The target was a DUF6970 domain-containing protein from Bacteroidota.

Target sequence (residues cited without a prefix): MKRYIILIIGLSIVYISSCQKLNIEKGTPKCITSLIKDFDNSQNCMDSVNVKKYSFQGKIVYVFNPGICGADMTSEVVDYNCNSLGFLGGISGNTIINCEDFSHAKFESVTWEKK

Starting antibody Fv (H: for heavy, L: for light, each numbered sequentially): VH: QVQLQQPGAELVKPGASVKLSCKASGYDIAVYFMNWVKQRPGQGLEWIGNIRAYNGDINYNERFKSKATLTVDTSSSTAYMQLSSLTSDDSAVYYCARPSLGVGGLAYWGQGTLVTVSA VL: EIVMTQAAPSVPVTPGESVSISCRSSKSLVDSNGVNFLYWFLQRPGQSPQLLIYRVSNRYSGVPDRFSGSGSGTAFTLRISRVEAEDVGVYYCLQGLEYPYTFGAGTKLELK

All structures and outcomes here came from computed predictions, and no affinity was measured.

## Variant 1: H:L101T/L:G96L

With H:L101T/L:G96L, computed binding went down sharply from the starting design, which remained the reference. H:L101 in CDR-H3 had rested against the aromatic rings of F39 and F64, while L:G96 in CDR-L3 had no consistent target contact. The variant could not be placed reliably on the target. Lost hydrophobic contact or crowding by the new leucine could have been responsible, and the pair did not separate them.

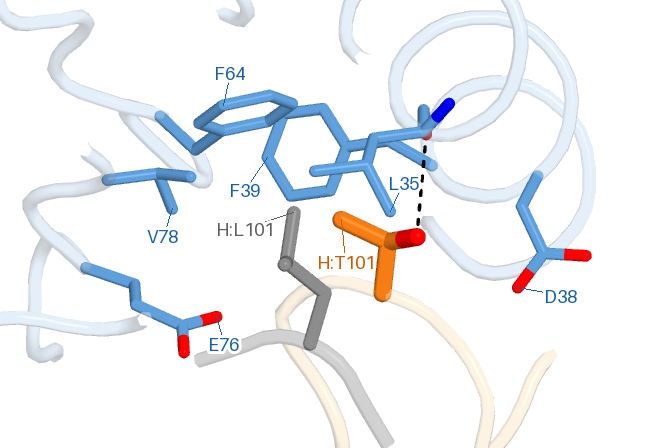
H:L101T near L35, D38, F39, F64, E76 and V78, with the old side chain gray, the new one orange and target residues blue. In every panel, a dashed line is a polar contact in that particular model; the description keeps to bonds found in a majority of the models.

## Variant 2: H:R98N

H:R98N was predicted to be severely damaging and was dropped. The CDR-H3 arginine had formed a salt bridge with D38 on a target helix, and without it the predicted complex became uncertain. Asparagine is shorter and neutral, so it probably lacked both the reach and the charge to serve that carboxylate.

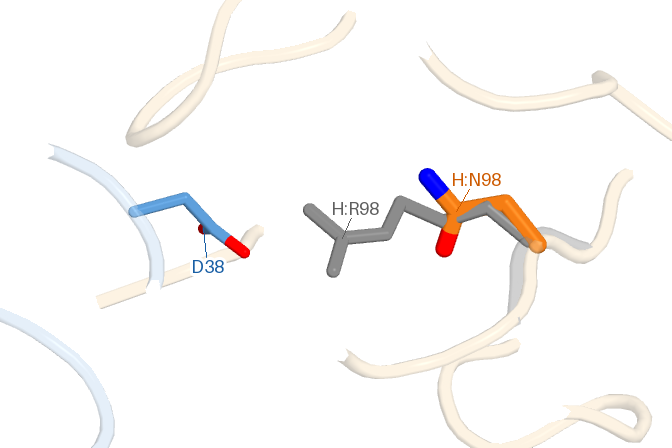
H:R98N beside D38, laid onto the reference pose.

## Variant 3: H:Y32Q

H:Y32Q was predicted to bind far better and became the reference. The CDR-H1 tyrosine had lain against L35 and D38 and hydrogen-bonded to D38. Glutamine gave up the packing but kept the bond. Elsewhere, the H:G26 backbone gained a hydrogen bond to N41, and L:F37 met F87. A slimmer, flexible donor may have let the Fv settle more closely onto the target.

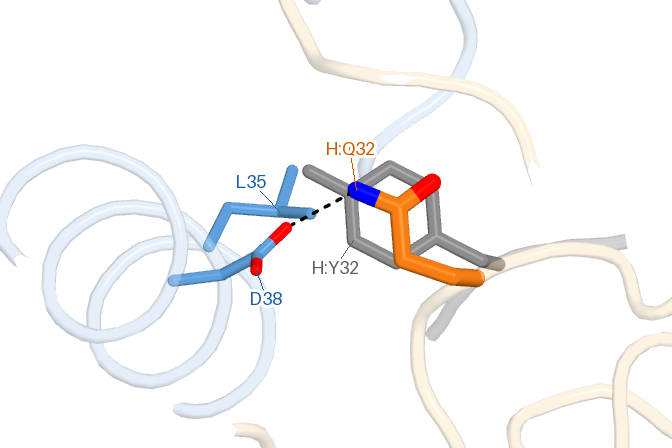
H:Y32Q with L35 and D38.

## Variant 4: H:L101F

H:L101F was greatly inferior by the score and was not kept. In the new reference, leucine contacted L35, F39, F64 and E76. Phenylalanine retained these and reached V78, but H:D28 lost its packing against S34, and L:N33 lost its hydrogen bond to the L85 backbone. The ring was probably too bulky, shifting the Fv at the expense of contacts in both chains.

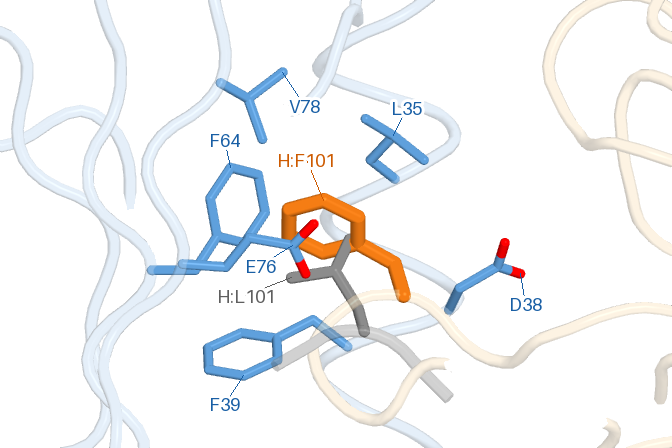
H:L101F among L35, D38, F39, F64, E76 and V78.

## Variant 5: H-chain unchanged, L:S32L

Computed binding went down with L:S32L, so the reference stood. The CDR-L1 serine had only grazed C99 in a target loop. Leucine made fuller contact there, while H:L101 lost touch with E76. The extra bulk may have nudged the Fv out of position, although the contacts gave no firm explanation.

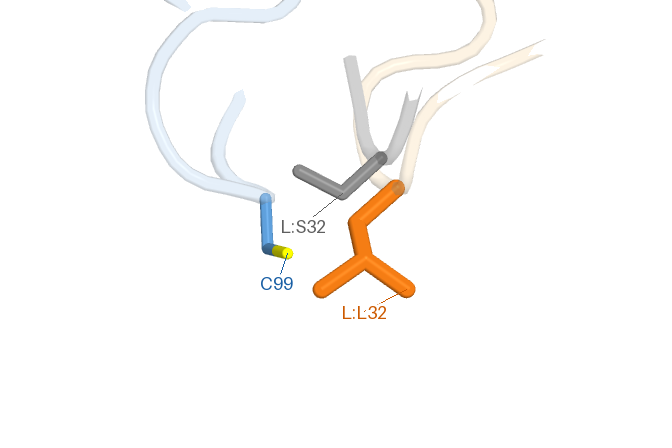
L:S32L next to C99.

## Variant 6: H:Y27I/H:Y108P

H:Y27I/H:Y108P was predicted to bind much worse and was discarded. In CDR-H1, isoleucine leaned on D38 as tyrosine had. At the end of CDR-H3, proline lost the faint contact with S42. The hydrogen bond from H:Q32 to D38 also disappeared. Proline could have distorted the base of the loop, but neither substitution was tested alone.

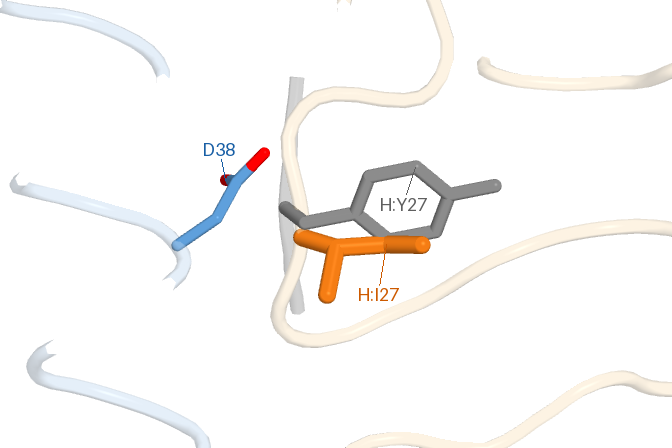
H:Y27I beside D38.

## Variant 7: H:D28Y

H:D28Y was predicted to be tolerated, with no real gain, and the reference kept aspartate. This CDR-H1 residue had both touched and hydrogen-bonded to S34 on the helix, whereas tyrosine only touched it. Either the bond mattered little or the ring's surface made up for it.

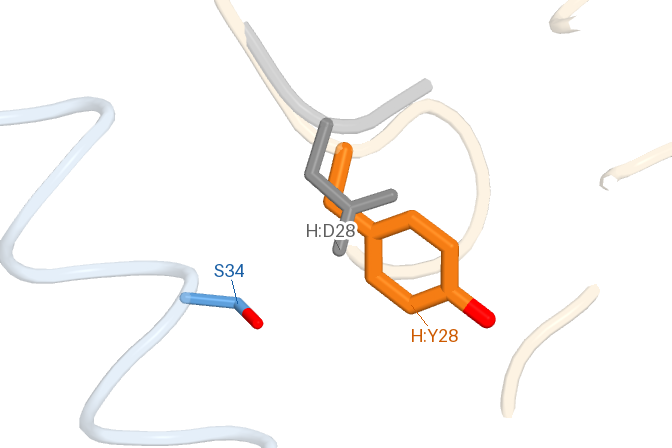
H:D28Y against S34.

## Variant 8: H:L101T

On its own, H:L101T sent computed binding far down and was set aside. Threonine still touched F39 and F64 and hydrogen-bonded to D38 through its side chain and backbone, but it no longer met L35 or E76.

New contacts joined H:Y54 to N81, L:N33 to N94 and L:V35 to F87. Meanwhile, CDR-H1 lost the bond from H:G26 to N41, along with the packing of H:Y27 on D38 and H:D28 on S34. A small polar residue apparently filled this hydrophobic site poorly and let the Fv shift.

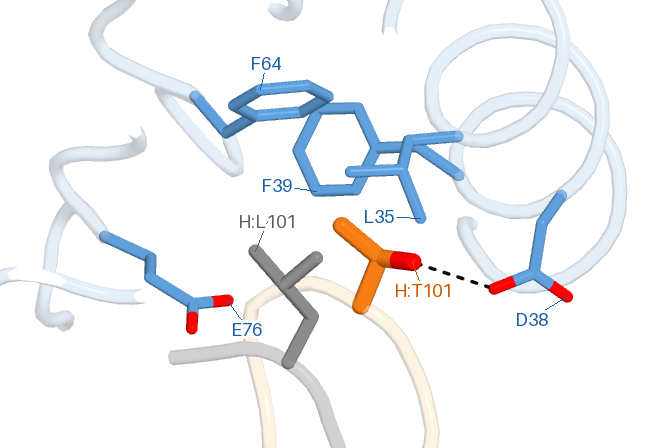
H:L101T with L35, D38, F39, F64 and E76.

## Variant 9: H:Y27P/H:R52I

H:Y27P/H:R52I proved far inferior by the score, leaving the reference unchanged. H:Y27 had rested on D38, and H:R52 in CDR-H2 had hydrogen-bonded to N83 and the C82 backbone. No dependable binding orientation emerged for the variant. Isoleucine's side chain cannot make those bonds, and proline may have bent CDR-H1, so either could have contributed.

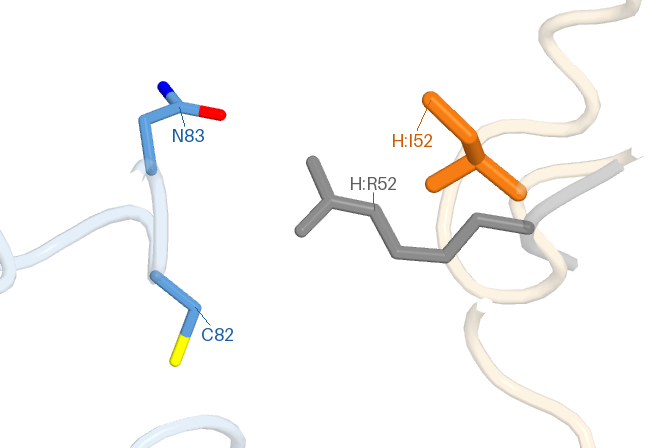
H:R52I near C82 and N83, laid onto the reference pose.

## Variant 10: H:L101I

H:L101I was predicted to be advantageous and was carried forward. Isoleucine kept the contacts with L35, F39 and F64 and exchanged E76 for D38, while L:N33 lost its hydrogen bond to the C99 backbone. Given the results for phenylalanine and threonine, the site seemed to prefer an aliphatic side chain of leucine's size. Branching closer to the backbone may have improved the fit against the helix.

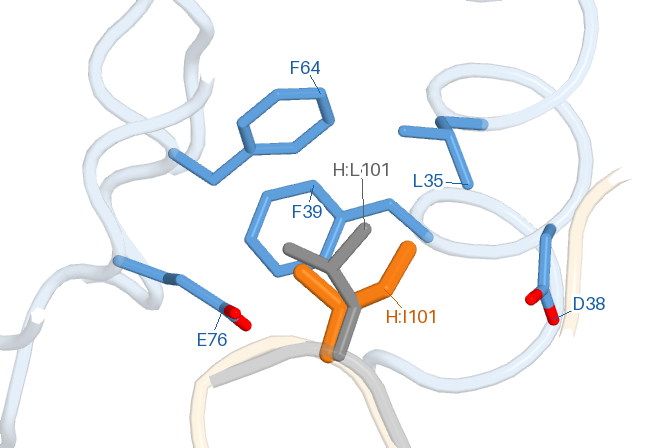
H:L101I among L35, D38, F39, F64 and E76.

## Variant 11: L:N33D

L:N33D left computed binding about level and was not adopted at this point. The CDR-L1 asparagine had lain against I96 and I97 and hydrogen-bonded to the backbone of L85 and N98. Aspartate kept that packing, extended it to N98, and bonded to the backbone of N98 and C99. The similarly shaped side chains appeared to exchange backbone partners at little cost.

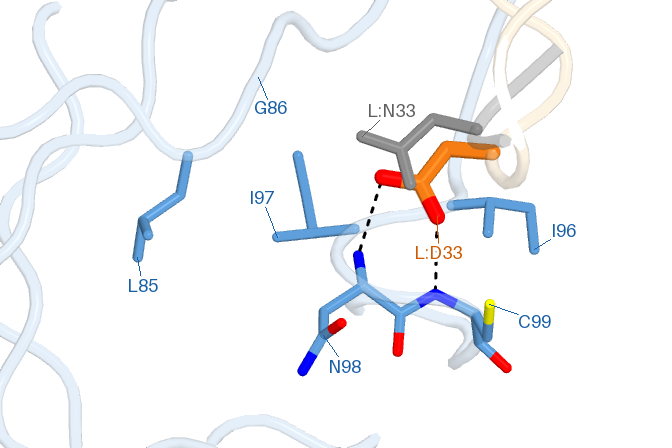
L:N33D with L85, G86, I96, I97, N98 and C99.

## Variant 12: H:S100K/L:S57A

Computed binding went up with H:S100K/L:S57A, which became the reference. In CDR-H3, serine had brushed S42, and the longer lysine also came lightly against Q43 and E76. In CDR-L2, alanine skimmed I91 as serine had, while neighboring L:N58 gained a hydrogen bond to the I91 backbone. A positive charge near E76 or a less polar neighbor for I91 might have helped, but the credit could not be divided.

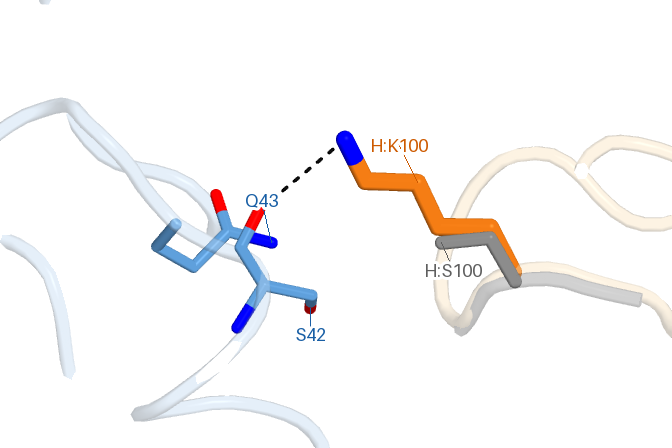
H:S100K near S42 and Q43.

## Variant 13: H:R98N

Repeated on the newer reference, H:R98N was again predicted to bind far worse and was rejected. With the salt bridge to D38 removed, the position of the Fv was once more uncertain. The substitutions gathered since variant 2, including the nearby lysine, apparently could not stand in for this arginine.

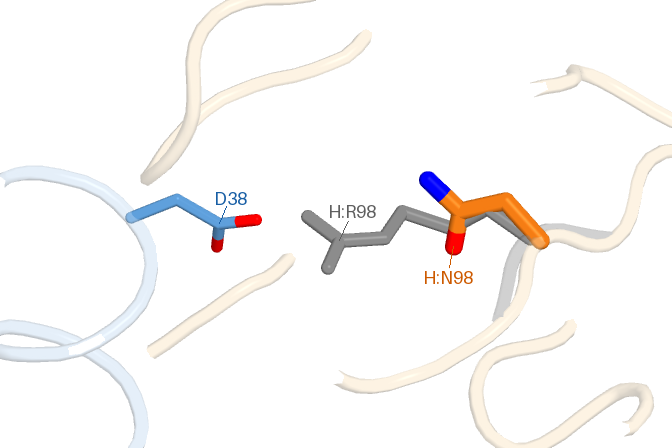
H:R98N and D38, with the variant overlaid on the reference pose.

## Variant 14: H:V31I

H:V31I was roughly equal by the score, and valine stayed. Both residues sat in CDR-H1 against C31, S34 and L35. Isoleucine also reached C82, but H:D28 lost its packing on S34. The patch seemed to accommodate the extra carbon without benefiting from it.

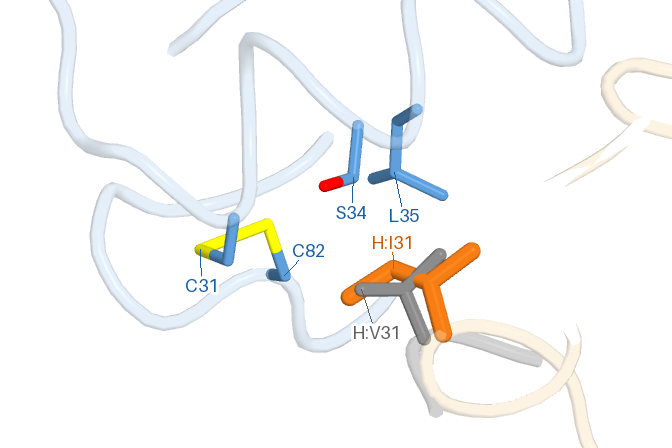
H:V31I against C31, S34, L35 and C82.

## Variant 15: H:Y108F/L:N33D

H:Y108F/L:N33D was superior by the score and was kept. Phenylalanine, like tyrosine, made only glancing contact with S42. Aspartate again packed along I96, I97 and N98 and traded the L85 backbone bond for one to C99, while L:V35 lost contact with N94. The contacts did not explain the gain. L:N33D had been neutral on an earlier reference, which hinted at a role for H:Y108F, but that substitution was never isolated.

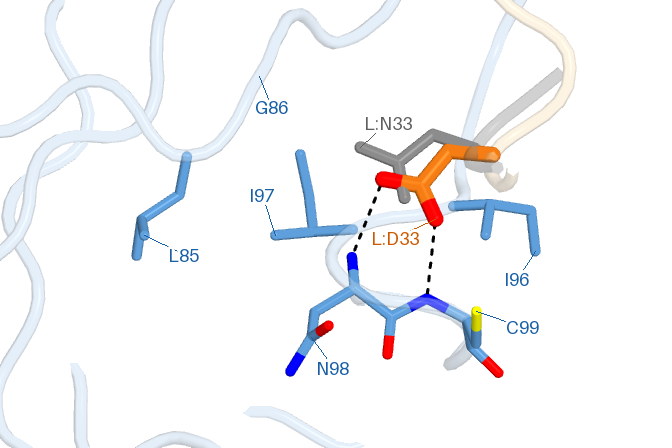
L:N33D alongside L85, G86, I96, I97, N98 and C99.

## The resulting design and what the predictions favored

Variant 15 was the best overall, carrying H:Y32Q/H:S100K/H:L101I/H:Y108F/L:N33D/L:S57A. It was predicted to bind far better than the start, with a confidently modelled interface. In this model, H:K100 lay against S42 and hydrogen-bonded to its backbone, and L:A57 packed against I91.

Final sequence: VH: QVQLQQPGAELVKPGASVKLSCKASGYDIAVQFMNWVKQRPGQGLEWIGNIRAYNGDINYNERFKSKATLTVDTSSSTAYMQLSSLTSDDSAVYYCARPKIGVGGLAFWGQGTLVTVSA VL: EIVMTQAAPSVPVTPGESVSISCRSSKSLVDSDGVNFLYWFLQRPGQSPQLLIYRVANRYSGVPDRFSGSGSGTAFTLRISRVEAEDVGVYYCLQGLEYPYTFGAGTKLELK

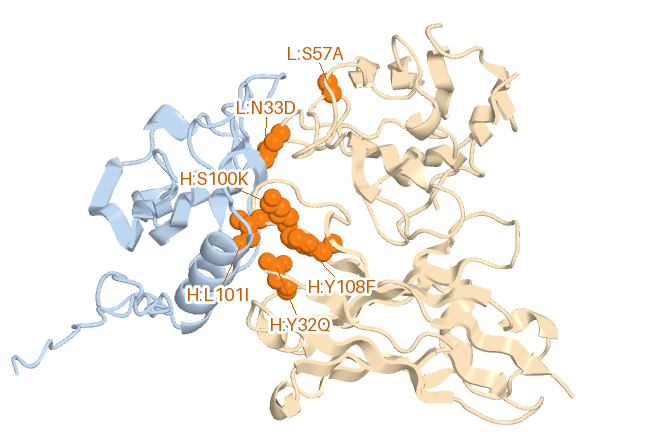
The whole final complex, with the target pale blue, the binder pale orange and side chains that differ from the start as orange spheres.

The predictions favored a binder built around D38 and the hydrophobic patch beside it. D38 was best served by a salt bridge from H:R98 and a hydrogen bond from the slender H:Q32. L35, F39 and F64 called for a medium-sized aliphatic residue at H:101, with isoleucine the best of those tried.

Around that core, H:R52 bonded to C82 and N83, L:R55 bonded to T74, and L:R55 and L:F37 met F87, although none was tested alone. H:28 accepted aspartate or tyrosine, H:31 valine or isoleucine, and L:33 asparagine or aspartate.

The predictions argued against replacing H:R98 with a short neutral residue, putting an aromatic or small polar residue at H:101, or adding bulk at L:32. Prolines at H:27 and H:108 were also suspect, though each appeared only alongside another substitution.